# Interface mutations in a minibinder against a polyketide cyclase

The target is a polyketide cyclase from Planctomycetia.

Target sequence: MKYTVSILIDLPRAEMVELFDNPDNLPCWQRGLQSMQLISGKAGQPGARSRLVFQMGKRRIEMIETITKRNLPAEFDGTYEAAGVFNVVHNRFIAVSASQTRWESDVEFRFSGLFMRFIGLVMKSAFPKQSLQYMQDFKAFAEQGVDVRSL

Starting binder sequence: MSEFEKQLKAFINYFYKRSIELGEKIEEAKKKAYAENEDGDEEKIMEKYSDDVAKIFEEFKEKRKDSGINYDDLLWEAYIDFAFDENIFDKYLN

Structure prediction before any mutation:
């Protein structure tokens, strides 16, 4: 399953990307993030693998992030894996003006097993909405200092 | 076990059984495409069955329409279980 989402952020690209690339900011816009622990590689660099832990309602979930490309300020790519899902994300940052940046993400989900693939078909519209919500939370953080932990 | 958790287990068992039946139809469609030198891409074949998969979920809801359960929440919780739980079959199907 593949899709693209985008959002406009009213900041210069360099400033937007500086906020995006700072790991201390992640809990402010990635809802439920509890920890991010480097497993191997060099933090923030291609090949780096990290364990992410999220609290999602009553559920505690884990995934492994692998950084696959770092070409900031233009692009930043990663993969995210768990038991039944493999997620590929390509992020692009486009300076549309001196004061405005477009964040575009190409997203692919690969599901393990027939049951998961059918669930994905029923929920097809929910995944882009979730991706866009993360982008909207970043926009609110970057433009207004909103911290999702305070909501 | 809460009522939501009971309905989640019932949904997973129902949907799993129906998914096996639909998977057999998909395997036959792949064999036919191969025999005819056509594209046997499973993802494209499964997309043709999207309405059938949606009907399976709608049938589950219809039989239980008076339950008071939020079925979008049920579907989301089933997704989270299968995406992130390594022991999901032991939890629901054993």
């Amino acid at each position: 399953m593949k899709y693209t989402v985008s959002i406009l952020i009213d900041l210069p690209r360099a400033e937007m990307v500086e906020l995006f690339d700072n790991p201390d900011n992640l809990p402010c816009w990635q809802r439920g993030l509890q920890s991010m622990q480097l497993i191997s590689g060099k933090a923030g660099q291609p090949g780096a693998r990290s364990r992410l832990v999220f609290q999602m309602g009553k559920r505690r979930i884990e995934m492994i992030e692998t950084i696959t490309k770092r070409n900031l300020p233009a692009e930043f790519d990663g993969t995210y894996e768990a038991a039944g899902v493999f997620n590929v994300v390509h992020n692009r940052f486009i300076a549309v003006s001196a004061s405005q940046t477009r964040w575009e993400s190409d997203v692919e989900f690969r599901f393990s097993g027939l049951f998961m693939r059918f669930i994905g078909l029923v929920m097809k519209s929910a995944f882009p909405k979730q991706s866009l919500q993360y982008m909207q939370d970043f926009k609110a953080f970057a433009e207004q200092g909103v911290d999702v932990r305070s909501l | 076990m809460s009522e939501f958790e009971k309905q989640l287990k019932a949904f997973i068992n129902y949907f799993y059984k129906r998914s096996i039946e639909l998977g057999e139809k998909i395997e036959e469609a792949k064999k036919k495409a191969y025999a005819e030198n056509e594209d046997g891409d499973e993802e494209k074949i499964m997309e043709k069955y999207s309405d059938d998969v949606a009907k399976i979920f709608e049938e589950f809801k219809e039989k239980r329409k008076d339950s008071g359960i939020n079925y979008d929440d049920l579907l989301w919780e089933a997704y989270i279980d299968f995406a992130f739980d390594e022991n999901i079959f032991d939890k629901y199907l054993n």

All structures and mutational effects described here are computational predictions, not measurements.

## 1. F11L/Y79R/F82T

In the starting binder, the first parent sequence, F11 contacts target I119, Y79 lies against target F111, M116, I119, M123 and F127, and F82 meets target F115 and M116. The modeled F11L/Y79R/F82T substitution appears to impair binding severely. No reliable complex emerges, possibly because aromatic packing is lost and a charge enters a hydrophobic patch.

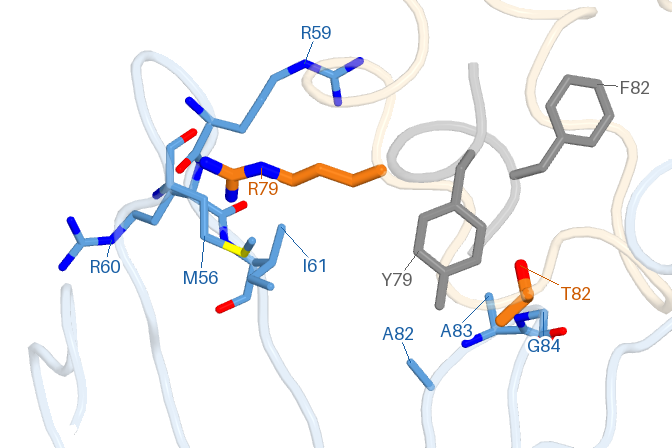
Y79R/F82T overlaid on the parent pose near target R59, I61 and A83, with old side chains gray, new ones orange and target residues blue. Each close-up shows one of several predicted models, with close polar atoms joined by dashes; the text counts only contacts that most of the models share.

## 2. K65G/Y79F/D81N

Binder K65 makes no persistent contact, Y79 occupies the hydrophobic patch, and D81 forms a salt bridge with target R59. The modeled complex suggests that K65G/Y79F/D81N loosens binding relative to the parent sequence. F79 retains the tyrosine's partners and adds target V85, while N81 hydrogen-bonds to R59. Losing the charge pair may contribute, although no mutation is tested alone.

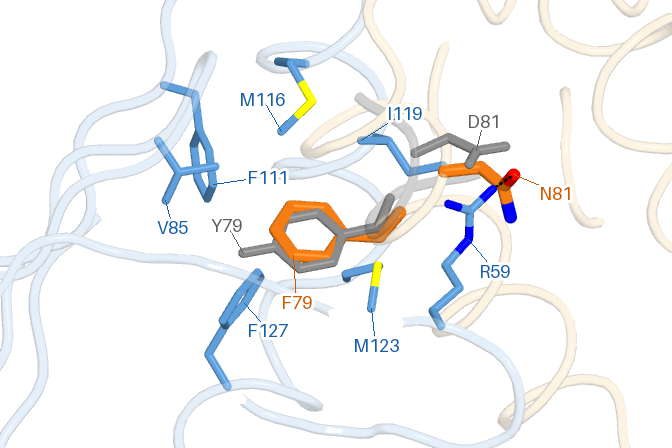
Y79F/D81N with target R59, F111, M116 and F127.

## 3. F11T/F57K/E77W

Binder F11 and F57 contact target I119 and V122, respectively, and E77 pairs with target R59. In the F11T/F57K/E77W variant, predicted recognition is poorer than in the parent sequence. T11 disengages, K57 hydrogen-bonds to the V122 backbone, and W77 rests against target M56 and R59. These new contacts probably fail to compensate for the missing phenylalanines.

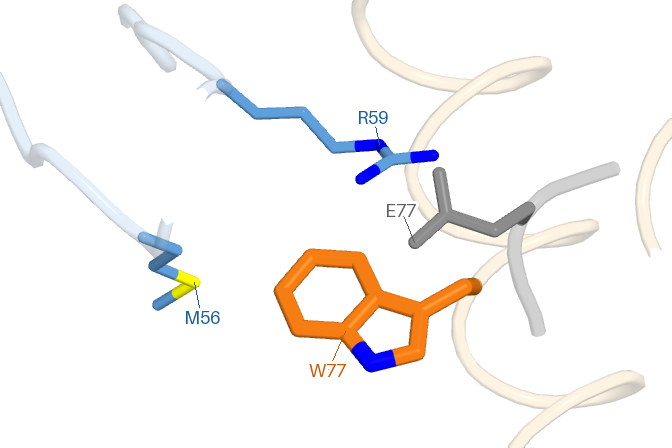
E77W with target M56 and R59.

## 4. F15V/A83Y/D85V

Binder F15 spans target F115, F118, I119 and V122. Binder A83 makes backbone hydrogen bonds with target A83 and G84, and binder D85 grazes that same loop. F15V/A83Y/D85V is predicted to weaken binding sharply, and its placement is uncertain. Valine may underfill the F15 site, while tyrosine may crowd the backbone pairing.

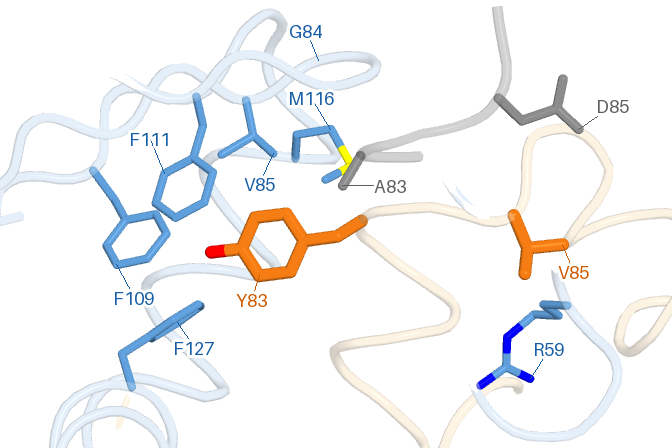
A83Y/D85V with target G84, V85, F109 and F111.

## 5. M46I/E58D/E77N

Binder M46 contacts target R117, F118 and L121, E58 has no lasting partner, and E77 forms a salt bridge with target R59. As modeled, M46I/E58D/E77N appears to enhance binding, and this candidate becomes the parent sequence. I46 exchanges L121 for target L114, and D58 remains unengaged. N77 hydrogen-bonds to R59, as does binder Y92. The branched isoleucine may fit the target helix better, and a neutral amide may suffice beside an arginine already paired with binder D81.

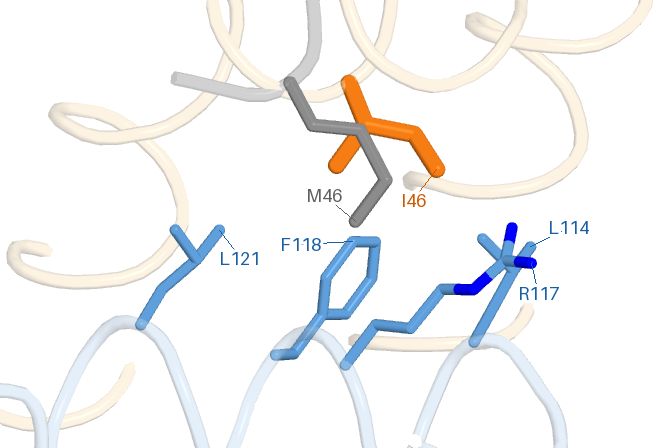
M46I with target L114, R117, F118 and L121.

## 6. E5D/Y16F/I46A

Binder E5 has no regular partner, Y16 contacts target F115, and I46 covers target L114, R117 and F118. The model suggests that E5D/Y16F/I46A loosens binding greatly. D5 pairs with target K58 and F16 retains F115, but A46 only brushes L114. Lost hydrophobic bulk at position 46 is a plausible cause.

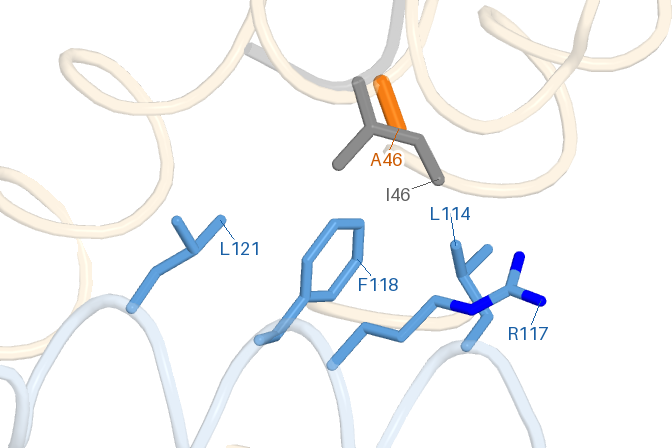
I46A with target L114, R117, F118 and L121.

## 7. D81E/F82W/F84I

Binder D81 pairs with target R59, F82 contacts target F115 and M116, and F84 lies across target I61, M63, A82 and V85. Computed recognition by D81E/F82W/F84I is much poorer than by the parent sequence. E81 keeps the salt bridge and W82 adds target I119, but I84 reaches only R59 and I61, and binder N77 releases R59. The results suggest that position 84 needs a ring to cover its site.

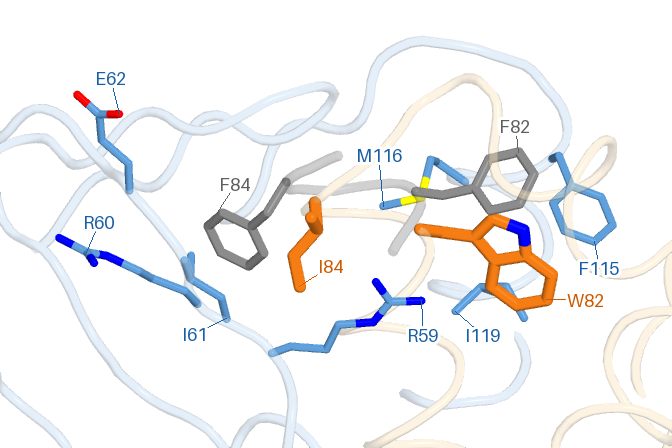
F82W/F84I with target R59, I61, F115 and M116.

## 8. Y16F/S19F/F84M

Binder Y16 and S19 contact target F115 and F118, respectively, while F84 covers the site around target I61. Y16F/S19F/F84M is expected to weaken binding substantially. The prediction yields no dependable arrangement, so crowding at position 19 and loss of the ring at 84 remain conjectures.

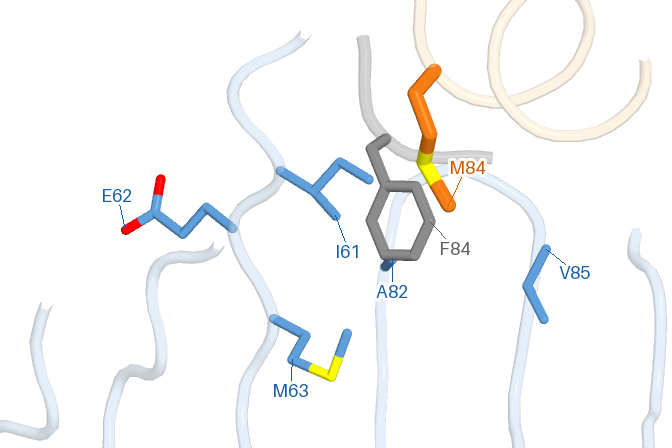
F84M with target I61, M63, A82 and V85.

## 9. E43D/A78T/F84Y

Binder E43 forms a salt bridge with target R117, A78 makes no sustained contact, and F84 meets target I61, M63, A82 and V85. In the model, E43D/A78T/F84Y appears to enhance binding, and this candidate becomes the parent sequence. D43 and Y84 preserve their predecessors' contacts, while T78 reaches target F115 and I119. Binder E86 now touches target A83, and binder K91 no longer lies near the like-charged target R59. Added packing and reduced repulsion may both help.

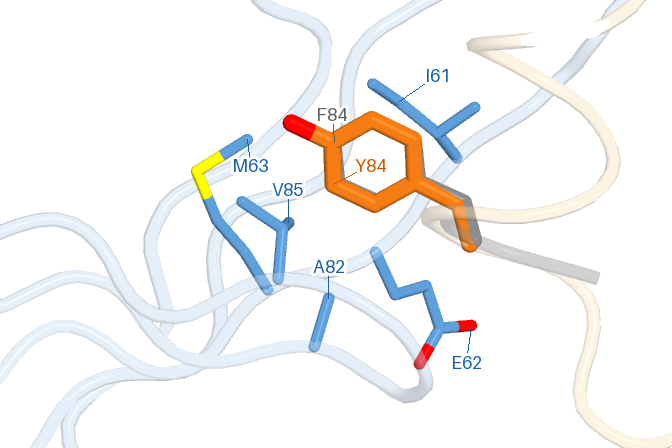
F84Y with target I61, M63, A82 and V85.

## 10. L22Y/Y79W/A83L

Binder L22 contacts target F118, Y79 fills the hydrophobic patch, and A83 pairs with the target backbone. The modeled complex indicates that L22Y/Y79W/A83L loosens binding markedly. Y22 retains F118, but W79 keeps only target M123 and F127. L83 touches target G84, V85 and M116 without the backbone hydrogen bonds. The larger side chains probably prevent the binder's third helix from seating closely.

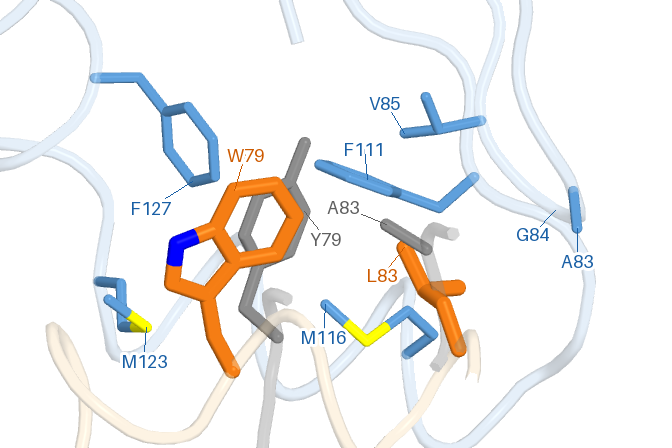
Y79W/A83L with target G84, V85, M123 and F127.

## 11. Y16L/L22R/Y79W

Binder Y16 and L22 contact target F115 and F118, respectively, and Y79 sits in the patch around target M116. In the Y16L/L22R/Y79W variant, predicted recognition is far poorer than in the parent sequence. No trustworthy binding mode is found. Tryptophan may again fit poorly, and arginine places a charge by a nonpolar surface.

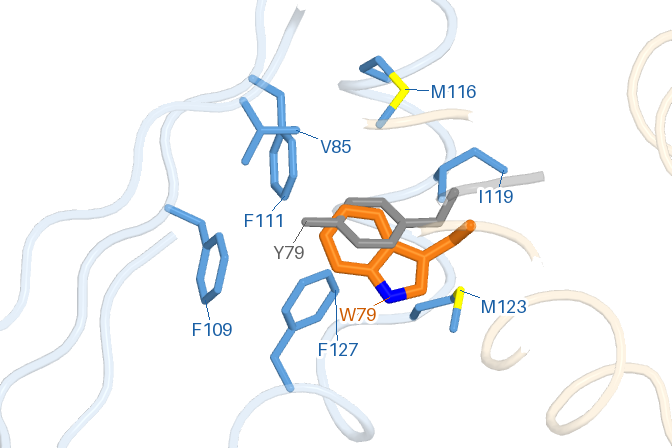
Y79W with target F111, M116, M123 and F127.

## 12. L8N/I26F/V53L

Binder L8 lightly touches target R59, I26 contacts target F118, and V53 meets target F118 and L121. L8N/I26F/V53L is predicted to weaken binding greatly. The complex is too uncertain to assign contacts, but the larger residues could overfill the space around F118.

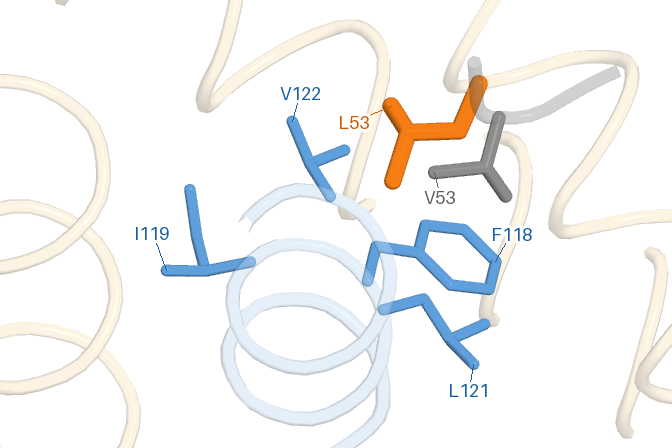
V53L overlaid on the parent pose with target F118, L121 and V122.

## 13. G23W/I26T/I46K

Binder G23 skims target L114, I26 contacts target F118, and I46 lies against target L114 and R117. The modeled G23W/I26T/I46K substitution appears to impair binding severely. W23 reaches F118, but T26 scarcely does, K46 disengages, and the salt bridge from binder D43 to R117 disappears. Lysine may be repelled by R117, compounding the loss of hydrophobic contact.

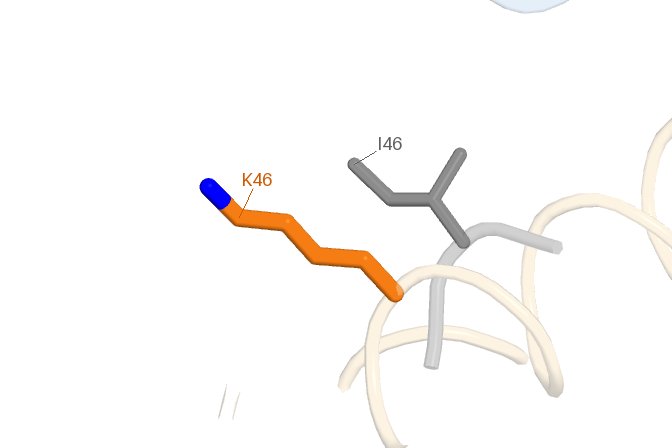
I46K with the parent binder overlaid on the new pose, and no target residue near enough to draw.

## 14. Y16G/N77D/F82Y

Binder Y16 contacts target F115, N77 hydrogen-bonds to target R59, and F82 meets target F115 and M116. The model suggests that Y16G/N77D/F82Y loosens binding considerably. Y82 keeps both partners, but G16 nearly loses F115 and D77 fails to engage R59 despite its complementary charge. Glycine may also destabilize the binder's first helix.

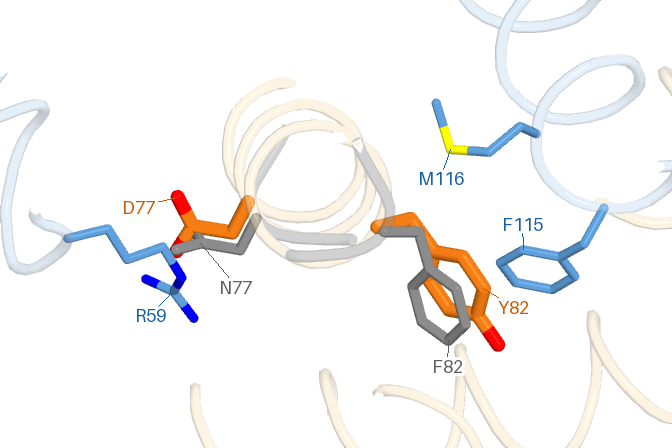
N77D/F82Y with target R59, F115 and M116.

## 15. V53Y/N77D/D81W

Binder V53 contacts target F118 and L121, while N77 and D81 both hold target R59. Computed recognition by V53Y/N77D/D81W is much poorer than by the parent sequence. Y53 keeps the valine's partners, but D77 only grazes R59 and W81 lies against it without a salt bridge. Binder D43 also releases target R117. The loss of these polar anchors is a likely contributor.

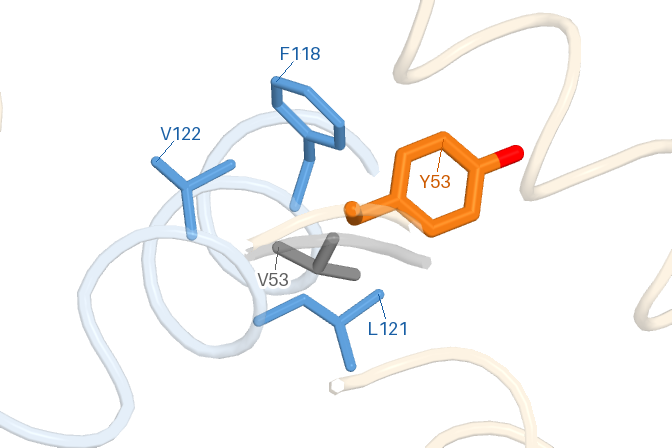
V53Y with target F118, L121 and V122, with the parent binder overlaid on the new pose.

## Resulting design and target preferences

Candidate 9 is the best overall, carrying E43D/M46I/E58D/E77N/A78T/F84Y. Its interface is confidently modeled, and its predicted binding is far better than that of the starting binder.

Final binder sequence: MSEFEKQLKAFINYFYKRSIELGEKIEEAKKKAYAENEDGDEDKIIEKYSDDVAKIFDEFKEKRKDSGINYDDLLWNTYIDFAYDENIFDKYLN

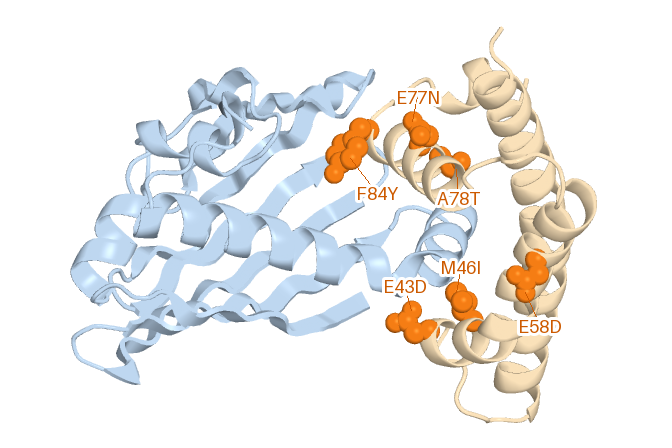
The final complex, with the target pale blue, the binder pale orange and side chains that differ from the start as orange spheres.

Because mutations always occur in groups, single-position preferences are inferences. The predictions favor hydrophobic coverage of the target helix from L114 to M123, centered on aromatic binder residues F11, F15, Y16, F57, Y79 and F82. Medium-sized aliphatic side chains suit binder positions 22, 26, 46 and 53, and threonine at 78 adds packing. Alanine at binder position 83 permits backbone pairing with target A83 and G84, while tyrosine or phenylalanine at 84 covers the adjoining strands. At the polar edges, the models favor binder N77 and D81 against target R59, and D43 against target R117.

The predictions disfavor positive charges on the binder's hydrophobic face, tryptophan at 79, aspartate at 77, bulky residues at 53 or 83, and loss of the rings at 11, 15, 16 or 84.